The target is a STAS domain-containing protein.

Target sequence: MLGVQQQMINDSDGKYKVYYEEEDNIVVMEGSLRLIGAKEYEPISSFLKEIIQNNSDLMTINLEKLKFLNSSGISTLSKFVIFARKKDDVQMKIVGSQSIPWQKKSLKNLTRLMPSLILELK

Starting binder sequence: NKVIDEGDEFLDKAAKEIDEMFDNGAKDADQAYFDKKLDGYDFTEDEKVLIMIMVTARAQQKLPGGQIEGTLEDFKQELKELLEEVNQ

Structure prediction before any mutation:
């Protein structure tokens, strides 16, 4: 139960929040993620990798309240999808919103990286 | 295989074509259009998808007045690093 070092990552200015809901194996991302470069995204990348390595069932990333994700963030998410694709024992699901422009245009392309990815745009 | 200098030249050409396309109002260019633009290069299917993902992200960050967050050089470096990482 204490295998995850941090259940939440947030900006001191309250611009974003990334947290894990362990009961349902859901990572939630909210707000606006505009970190500068892959290095600043490393804590989020490590958080996602730790969660998927400790679970062999469905893992969900809920993006419904993530109104903005910059190019470094999309790169980080894409790398994680490729990492998840290599794990045969994990099913990935992404839940997003059709009303959020970056999600409507970008999330569909992730299914080309991982054909088994379950994408739900609400 | 791709060496750093050859990859850098390709990304510069691709980035220019992509910026020109969005400047002409093709912000929702479909996947087949991007695939055709990339056919002249020796990219894997994963690499082509990643290029499309990153180009889409760049276009969505275009600010009023045509400003993109980060320079074209920053974008090319980020994309180059992404492609190198996923090939390992």
């Amino acid at each position: 139960m204490l295998g995850v070092q941090q259940q939440m990552i947030n900006d001191s200015d309250g611009k974003y929040k990334v947290y894990y809901e362990e009961e349902d194996n859901i990572v939630v991302m909210e707000g606006s993620l505009r970190l500068i470069g892959a290095k600043e995204y490393e804590p989020i990348s490590s958080f996602l990798k730790e969660i998927i390595q400790n679970n062999s069932d469905l893992m969900t990333i809920n993006l419904e309240k993530l109104k903005f994700l910059n190019s470094s963030g999309i790169s980080t998410l894409s790398k994680f999808v490729i990492f998840a694709r290599k794990k045969d024992d994990v099913q990935m699901k992404i839940v997003g919103s059709q009303s959020i422009p970056w999600q409507k245009k970008s999330l569909k392309n992730l299914t080309r990286l991982m054909p088994s990815l379950i994408l739900e745009l609400k | 295989n791709k060496v750093i200098d050859e990859g850098d030249e390709f990304l510069d050409k691709a980035a220019k074509e992509i910026d020109e396309m969005f400047d002409n109002g093709a912000k929702d260019a479909d996947q087949a259009y991007f695939d055709k633009k990339l056919d002249g290069y020796d990219f894997t299917e994963d690499e082509k998808v990643l290029i499309m993902i990153m180009v889409t992200a760049r276009a969505q960050q275009k600010l009023p007045g045509g400003q993109i967050e980060g320079t074209l050089e920053d974008f090319k470096q980020e994309l180059k690093e992404l492609l190198e990482e996923v090939n390992q």

None of these binders has been made or tested, so every structure and binding effect described here is a prediction.

## Variant 1: M52W and E78L

The M52W, E78L variant is predicted to bind about as well as the parent sequence, meaning the best design so far, here the starting binder. W52 gains a hydrogen bond to target N109, while L78 touches target S71 and S72 without glutamate's hydrogen bonds. Gain and loss may cancel, and neither mutation is kept.

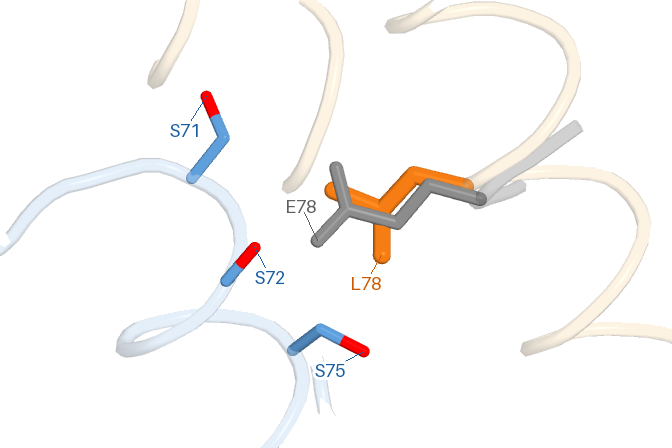
E78L beside target S71, S72 and S75, with the old side chain gray, the new one orange and target residues blue. Throughout, dashed lines are the polar contacts of just the one model drawn; the text counts only contacts that most of the models share.

## Variant 2: V49T and V86I

Modelled binding after V49T and V86I moves neither up nor down appreciably. T49 holds on to target L113 but loses R112, and I86 only grazes target I82, where valine made fuller contact. These small losses seem tolerable, and the parent sequence stands.

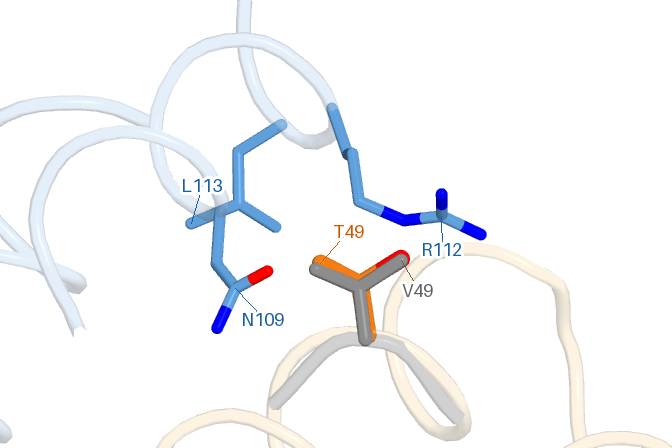
V49T with target N109, R112 and L113.

## Variant 3: Q60V and E85D

With Q60V and E85D, the binder is expected to bind more readily. Q60 rests against target W102 alone, whereas V60 also reaches P101 and K105. The shorter D85 keeps the salt bridge to target K79 but gives up packing there. Valine's broader contact may explain the gain, though neither mutation is tested alone. Both enter the parent sequence.

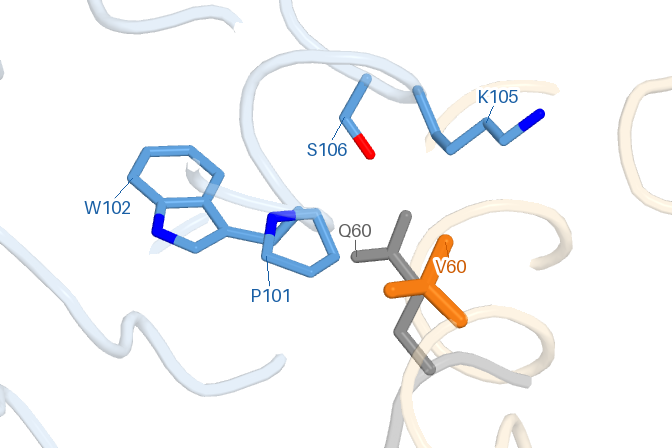
Q60V with target P101, W102, K105 and S106.

## Variant 4: D46W and V60D

For the D46W, V60D variant, predicted affinity rises. In the binder's third helix, W46 trades a salt bridge with target R85 for packing across I82, R85 and L113, a largely nonpolar surface suited to a broad ring. D60 stays against target W102 and exchanges the P101 and K105 contacts for a hydrogen bond to S106. Either mutation could contribute, and both are carried forward.

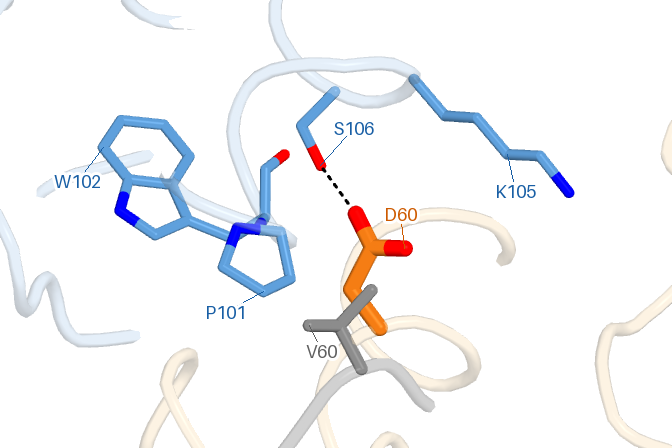
V60D with target P101, W102, K105 and S106.

## Variant 5: Q67F and E78H

Under Q67F and E78H, the interface is predicted to become much weaker. In the parent sequence, loop residue Q67 touches target F68, P101 and W102, while E78, in the fourth helix, hydrogen-bonds to target S72 and S75. The variant cannot be placed reliably on the target, so its contacts are unknown. Both mutations are dropped.

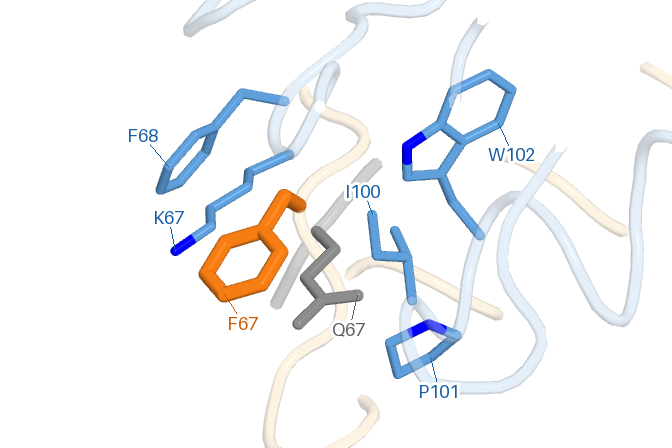
Q67F with target K67, F68, I100, P101 and W102.

## Variant 6: G65Q and D74L

The G65Q, D74L variant is modelled as a far weaker binder and is set aside. Binder G65 has no persistent target contact, D74 only brushes target S71, and the variant has no dependable bound structure, so contacts do not explain the loss. The loop may need a backbone shape that glycine adopts easily.

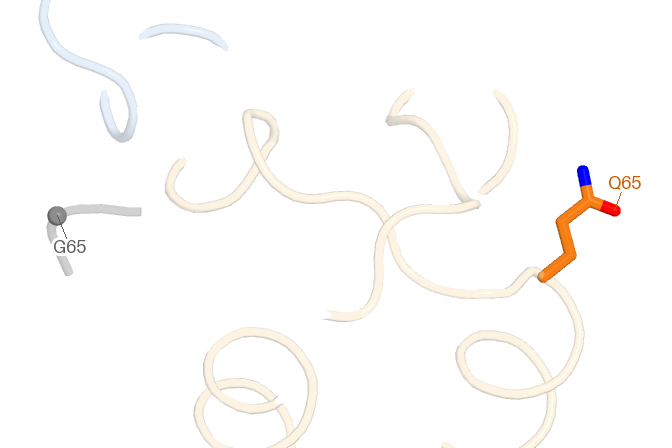
G65Q laid onto the parent sequence's pose, with no target residue near enough to draw.

## Variant 7: W46F and F75M

Computed binding after W46F and F75M stays about level. F46 covers target I82, R85 and L113 as tryptophan does, and M75 preserves the contact with target S71. A smaller nonpolar ring apparently suffices at binder position 46, although binder Q67 loses its hold on target F68 and L69. The parent sequence is unchanged.

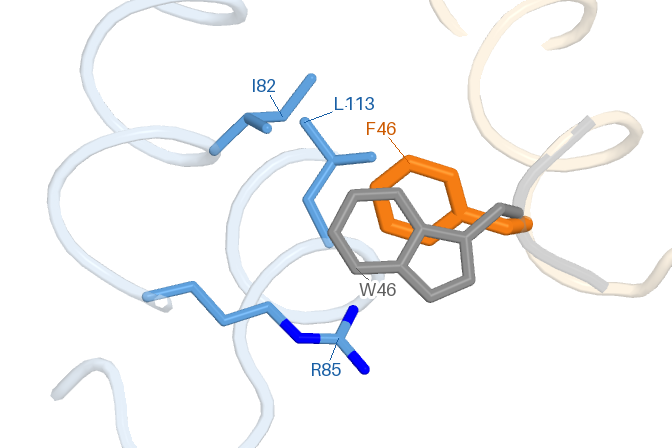
W46F with target I82, R85 and L113.

## Variant 8: W46D

With W46D alone, the binder is predicted to bind far less readily. Aspartate restores the salt bridge to target R85 but gives up the ring's packing on I82, R85 and L113. This single reversal suggests that covering the patch is worth much more than pairing with its charge. W46 stays.

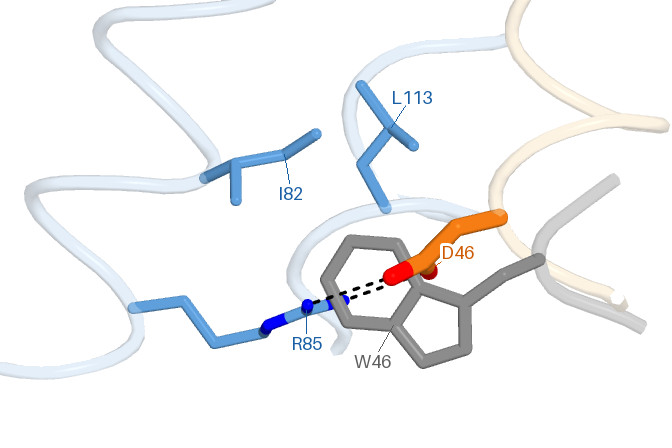
W46D with target I82, R85 and L113.

## Variant 9: W46Y and M52N

For the W46Y, M52N variant, modelled affinity falls sharply. Y46 reaches only target L113, and N52 loses the backbone hydrogen bond to target N109. Binder T56 and D60 lose hydrogen bonds too. Tyrosine's hydroxyl may fit the patch poorly, but M52N could equally be responsible. Neither is kept.

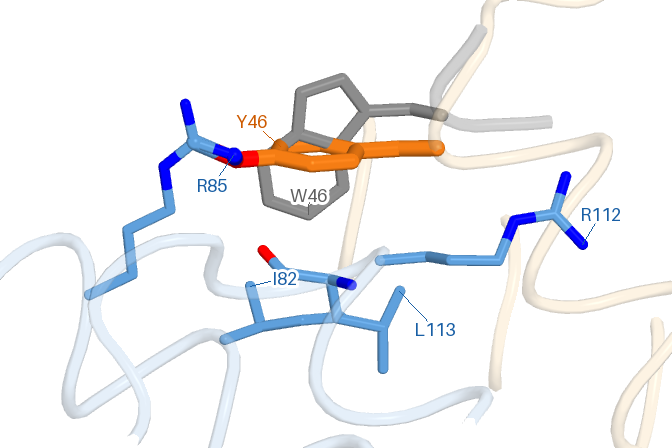
W46Y with target I82, R85, R112 and L113.

## Variant 10: I53T and E78N

Under I53T and E78N, the interface is expected to weaken. I53 lies against target N109 and L113, whereas the smaller, more polar threonine leaves L113 and only skims its other neighbours. N78 still hydrogen-bonds to the target, through S71 and S72 instead of S72 and S75. Lost nonpolar packing is a plausible cause, though unproven, and both mutations are discarded.

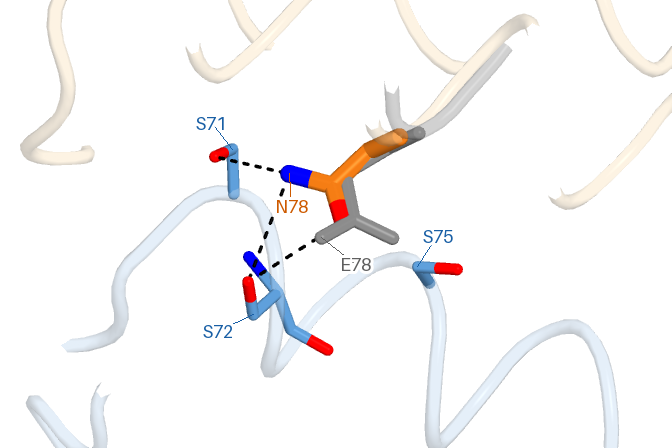
E78N with target S71, S72 and S75.

## Variant 11: A57S and D85Y

The A57S, D85Y variant is predicted to be a much weaker binder, and the parent sequence remains. Both positions gain contact, S57 with target I74 and Y85 with target K79 and I82. Elsewhere, however, binder M52, Q67 and I68 lose interactions with target N109, F68 and I74, respectively. The local gains may come at the expense of the wider fit.

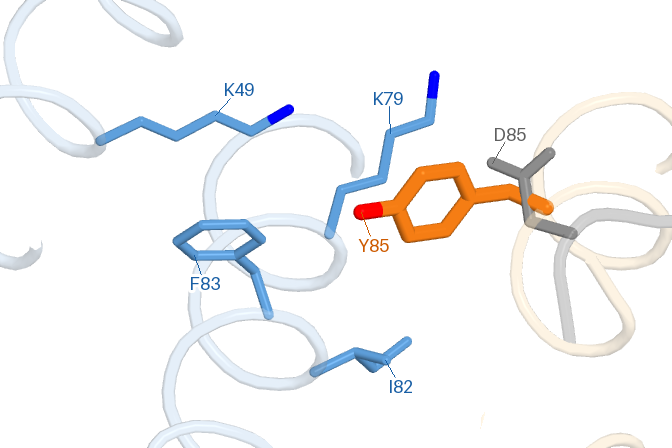
D85Y with target K49, K79, I82 and F83.

## Variant 12: Q67Y and E78R

Modelled binding after Q67Y and E78R moves steeply downward. Y67 loses the backbone pairing with target L69 and retains only a glancing contact with F68. R78 hydrogen-bonds to target S71 but lacks glutamate's network across S71, S72 and S75. Either larger side chain may unsettle this region, and neither is adopted.

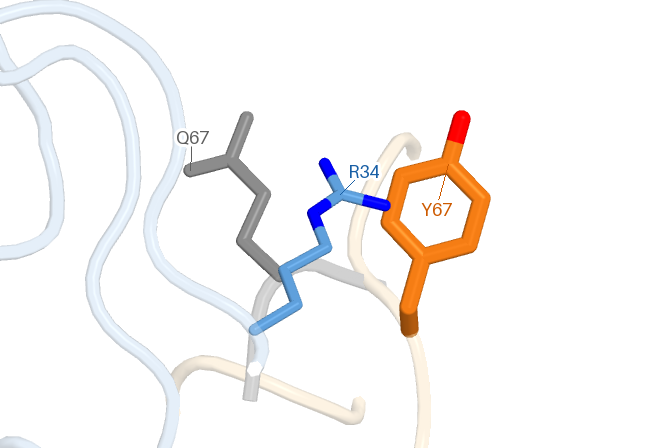
Q67Y near target R34, with the old binder laid onto the new pose.

## Variant 13: Q31E and M52D

Carrying Q31E and M52D, the binder is expected to bind much less readily. E31 loses glutamine's contact with target K105. D52 forms a salt bridge to target R112, but the bridges from binder D28 to target K105 and binder D35 to target R112 disappear. The added acids may compete with those already present, and both are rejected.

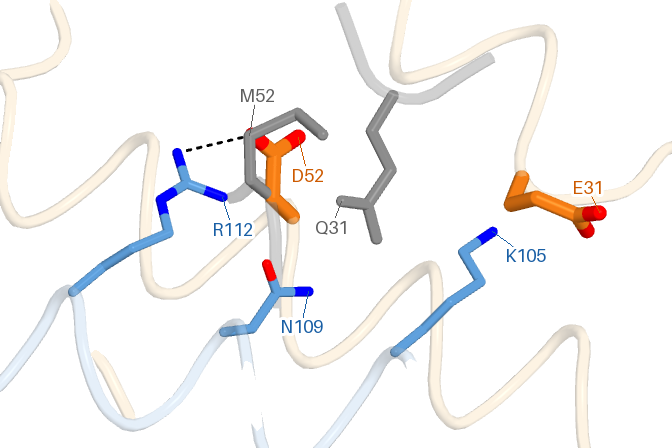
M52D and Q31E with target K105, N109 and R112.

## Variant 14: I53Y and A57H

For the I53Y, A57H variant, computed affinity falls far below that of the parent sequence, which is retained. I53 normally sits against target N109 and L113, with A57 just reaching target S106. Bulky rings may crowd this face of the third helix, but no trustworthy bound arrangement emerges to confirm that.

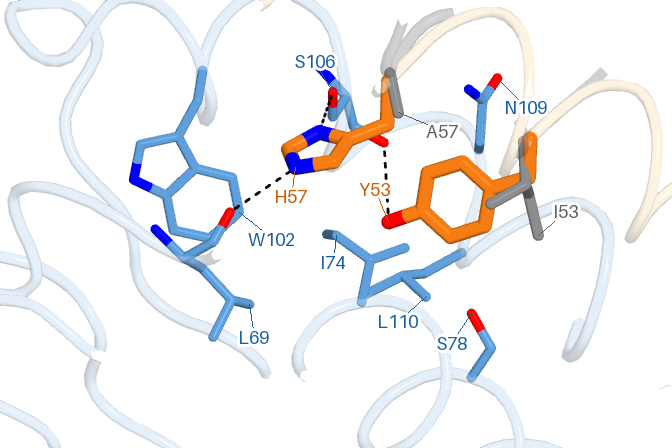
I53Y and A57H with target L69, I74, S78, W102, S106, N109 and L110.

## Variant 15: W46D and D74E

Under W46D and D74E, the predicted interface becomes weaker. D46 again replaces broad packing with a salt bridge to target R85, and E74 makes no lasting target contact. The drop is milder than with W46D alone, for reasons the contacts leave unclear. Neither mutation is carried forward.

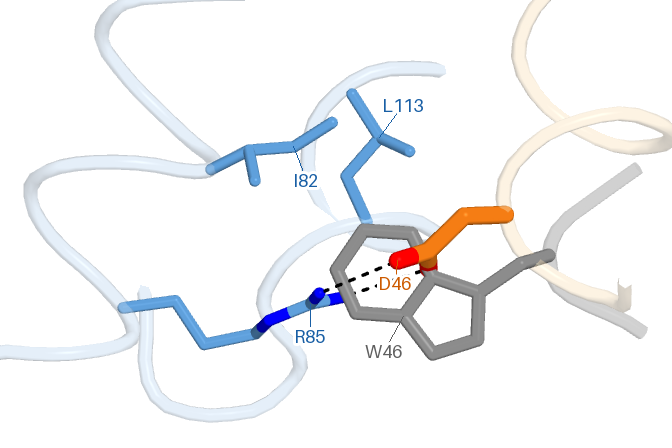
W46D beside target I82, R85 and L113.

## Variant 16: D35E

The D35E variant is essentially no different from the parent sequence in predicted binding. Either acid, projecting from the binder's second helix, forms a salt bridge with target R112, whose flexible side chain probably accommodates the extra length. D35 stays.

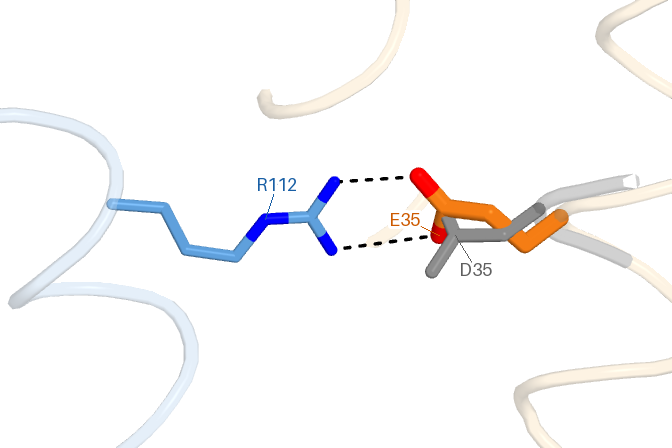
D35E with target R112.

## Variant 17: V49D and L82D

Computed binding after V49D and L82D drops markedly. D49 gains a salt bridge to target R112, and D82 gains one to target K79 plus a hydrogen bond to S75. Meanwhile, binder M52 and Q67 lose their backbone hydrogen bonds to the target. Stripping water from charges at formerly nonpolar positions may cost more than the new pairs repay. Both mutations are dropped.

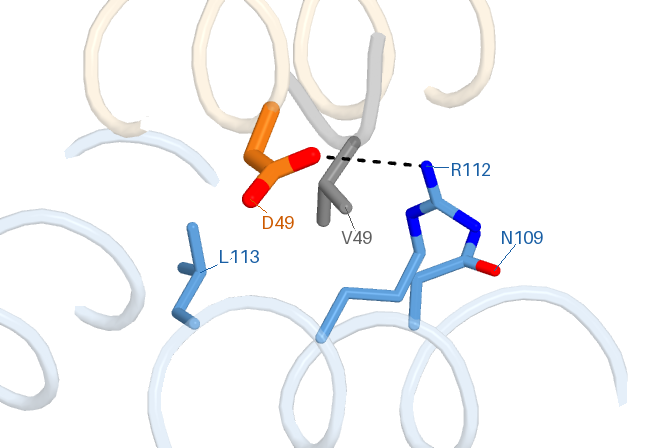
V49D with target N109, R112 and L113.

## Variant 18: D85L

With D85L, the binder is predicted to bind more readily. In the current parent sequence, D85 scarcely reaches target K79, whereas leucine settles against both K79 and I82. Binder Q67 also gains a backbone hydrogen bond to target R34. Leucine probably suits the surface formed by isoleucine and lysine's hydrocarbon stem, and the mutation is kept.

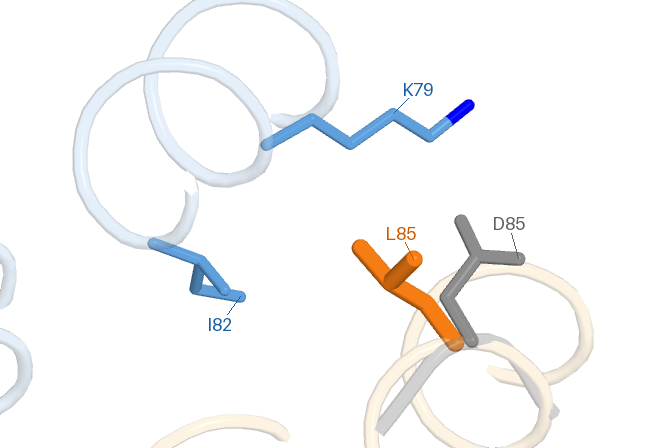
D85L with target K79 and I82.

## What the predictions favor

Variant 18 is the best design overall. It differs from the starting binder by D46W, Q60D and E85L and is predicted to bind far better, with a confidently modelled interface.

Final binder sequence: NKVIDEGDEFLDKAAKEIDEMFDNGAKDADQAYFDKKLDGYDFTEWEKVLIMIMVTARADQKLPGGQIEGTLEDFKQELKELLELVNQ

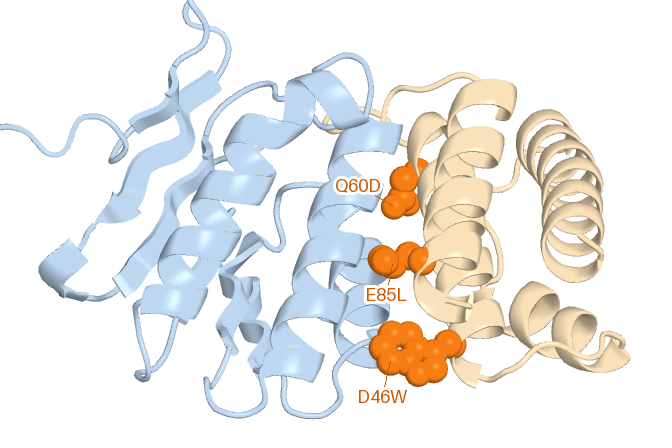
The final complex, with the target pale blue, the binder pale orange and side chains that differ from the start as orange spheres.

The predictions favor nonpolar cover around target I82 and L113. The clearest evidence is for tryptophan at binder position 46, where phenylalanine also seems acceptable, and leucine at 85. Paired mutations suggest keeping binder I53 and L82 nonpolar and position 49 uncharged.

Polar contacts complete the modelled interface. Binder D28, D35, E69 and E81 pair with target K105, R112, R34 and K79, respectively, and either acid serves at 35. Binder D60 and E78 hydrogen-bond to target serines, although neither is shown to be essential, and binder loop residues 66 to 69 lie along the target, held by backbone hydrogen bonds.

The predictions argue against aspartate at binder position 46. More tentatively, because the mutations come in pairs, they disfavor extra acids at 31, 49, 52 and 82, rings at 53, 57 and 67, tyrosine at 46 or 85, histidine or arginine at 78, and replacing G65. On this target, a new salt bridge appears to be a poor trade when it displaces nonpolar packing or an existing charge pair.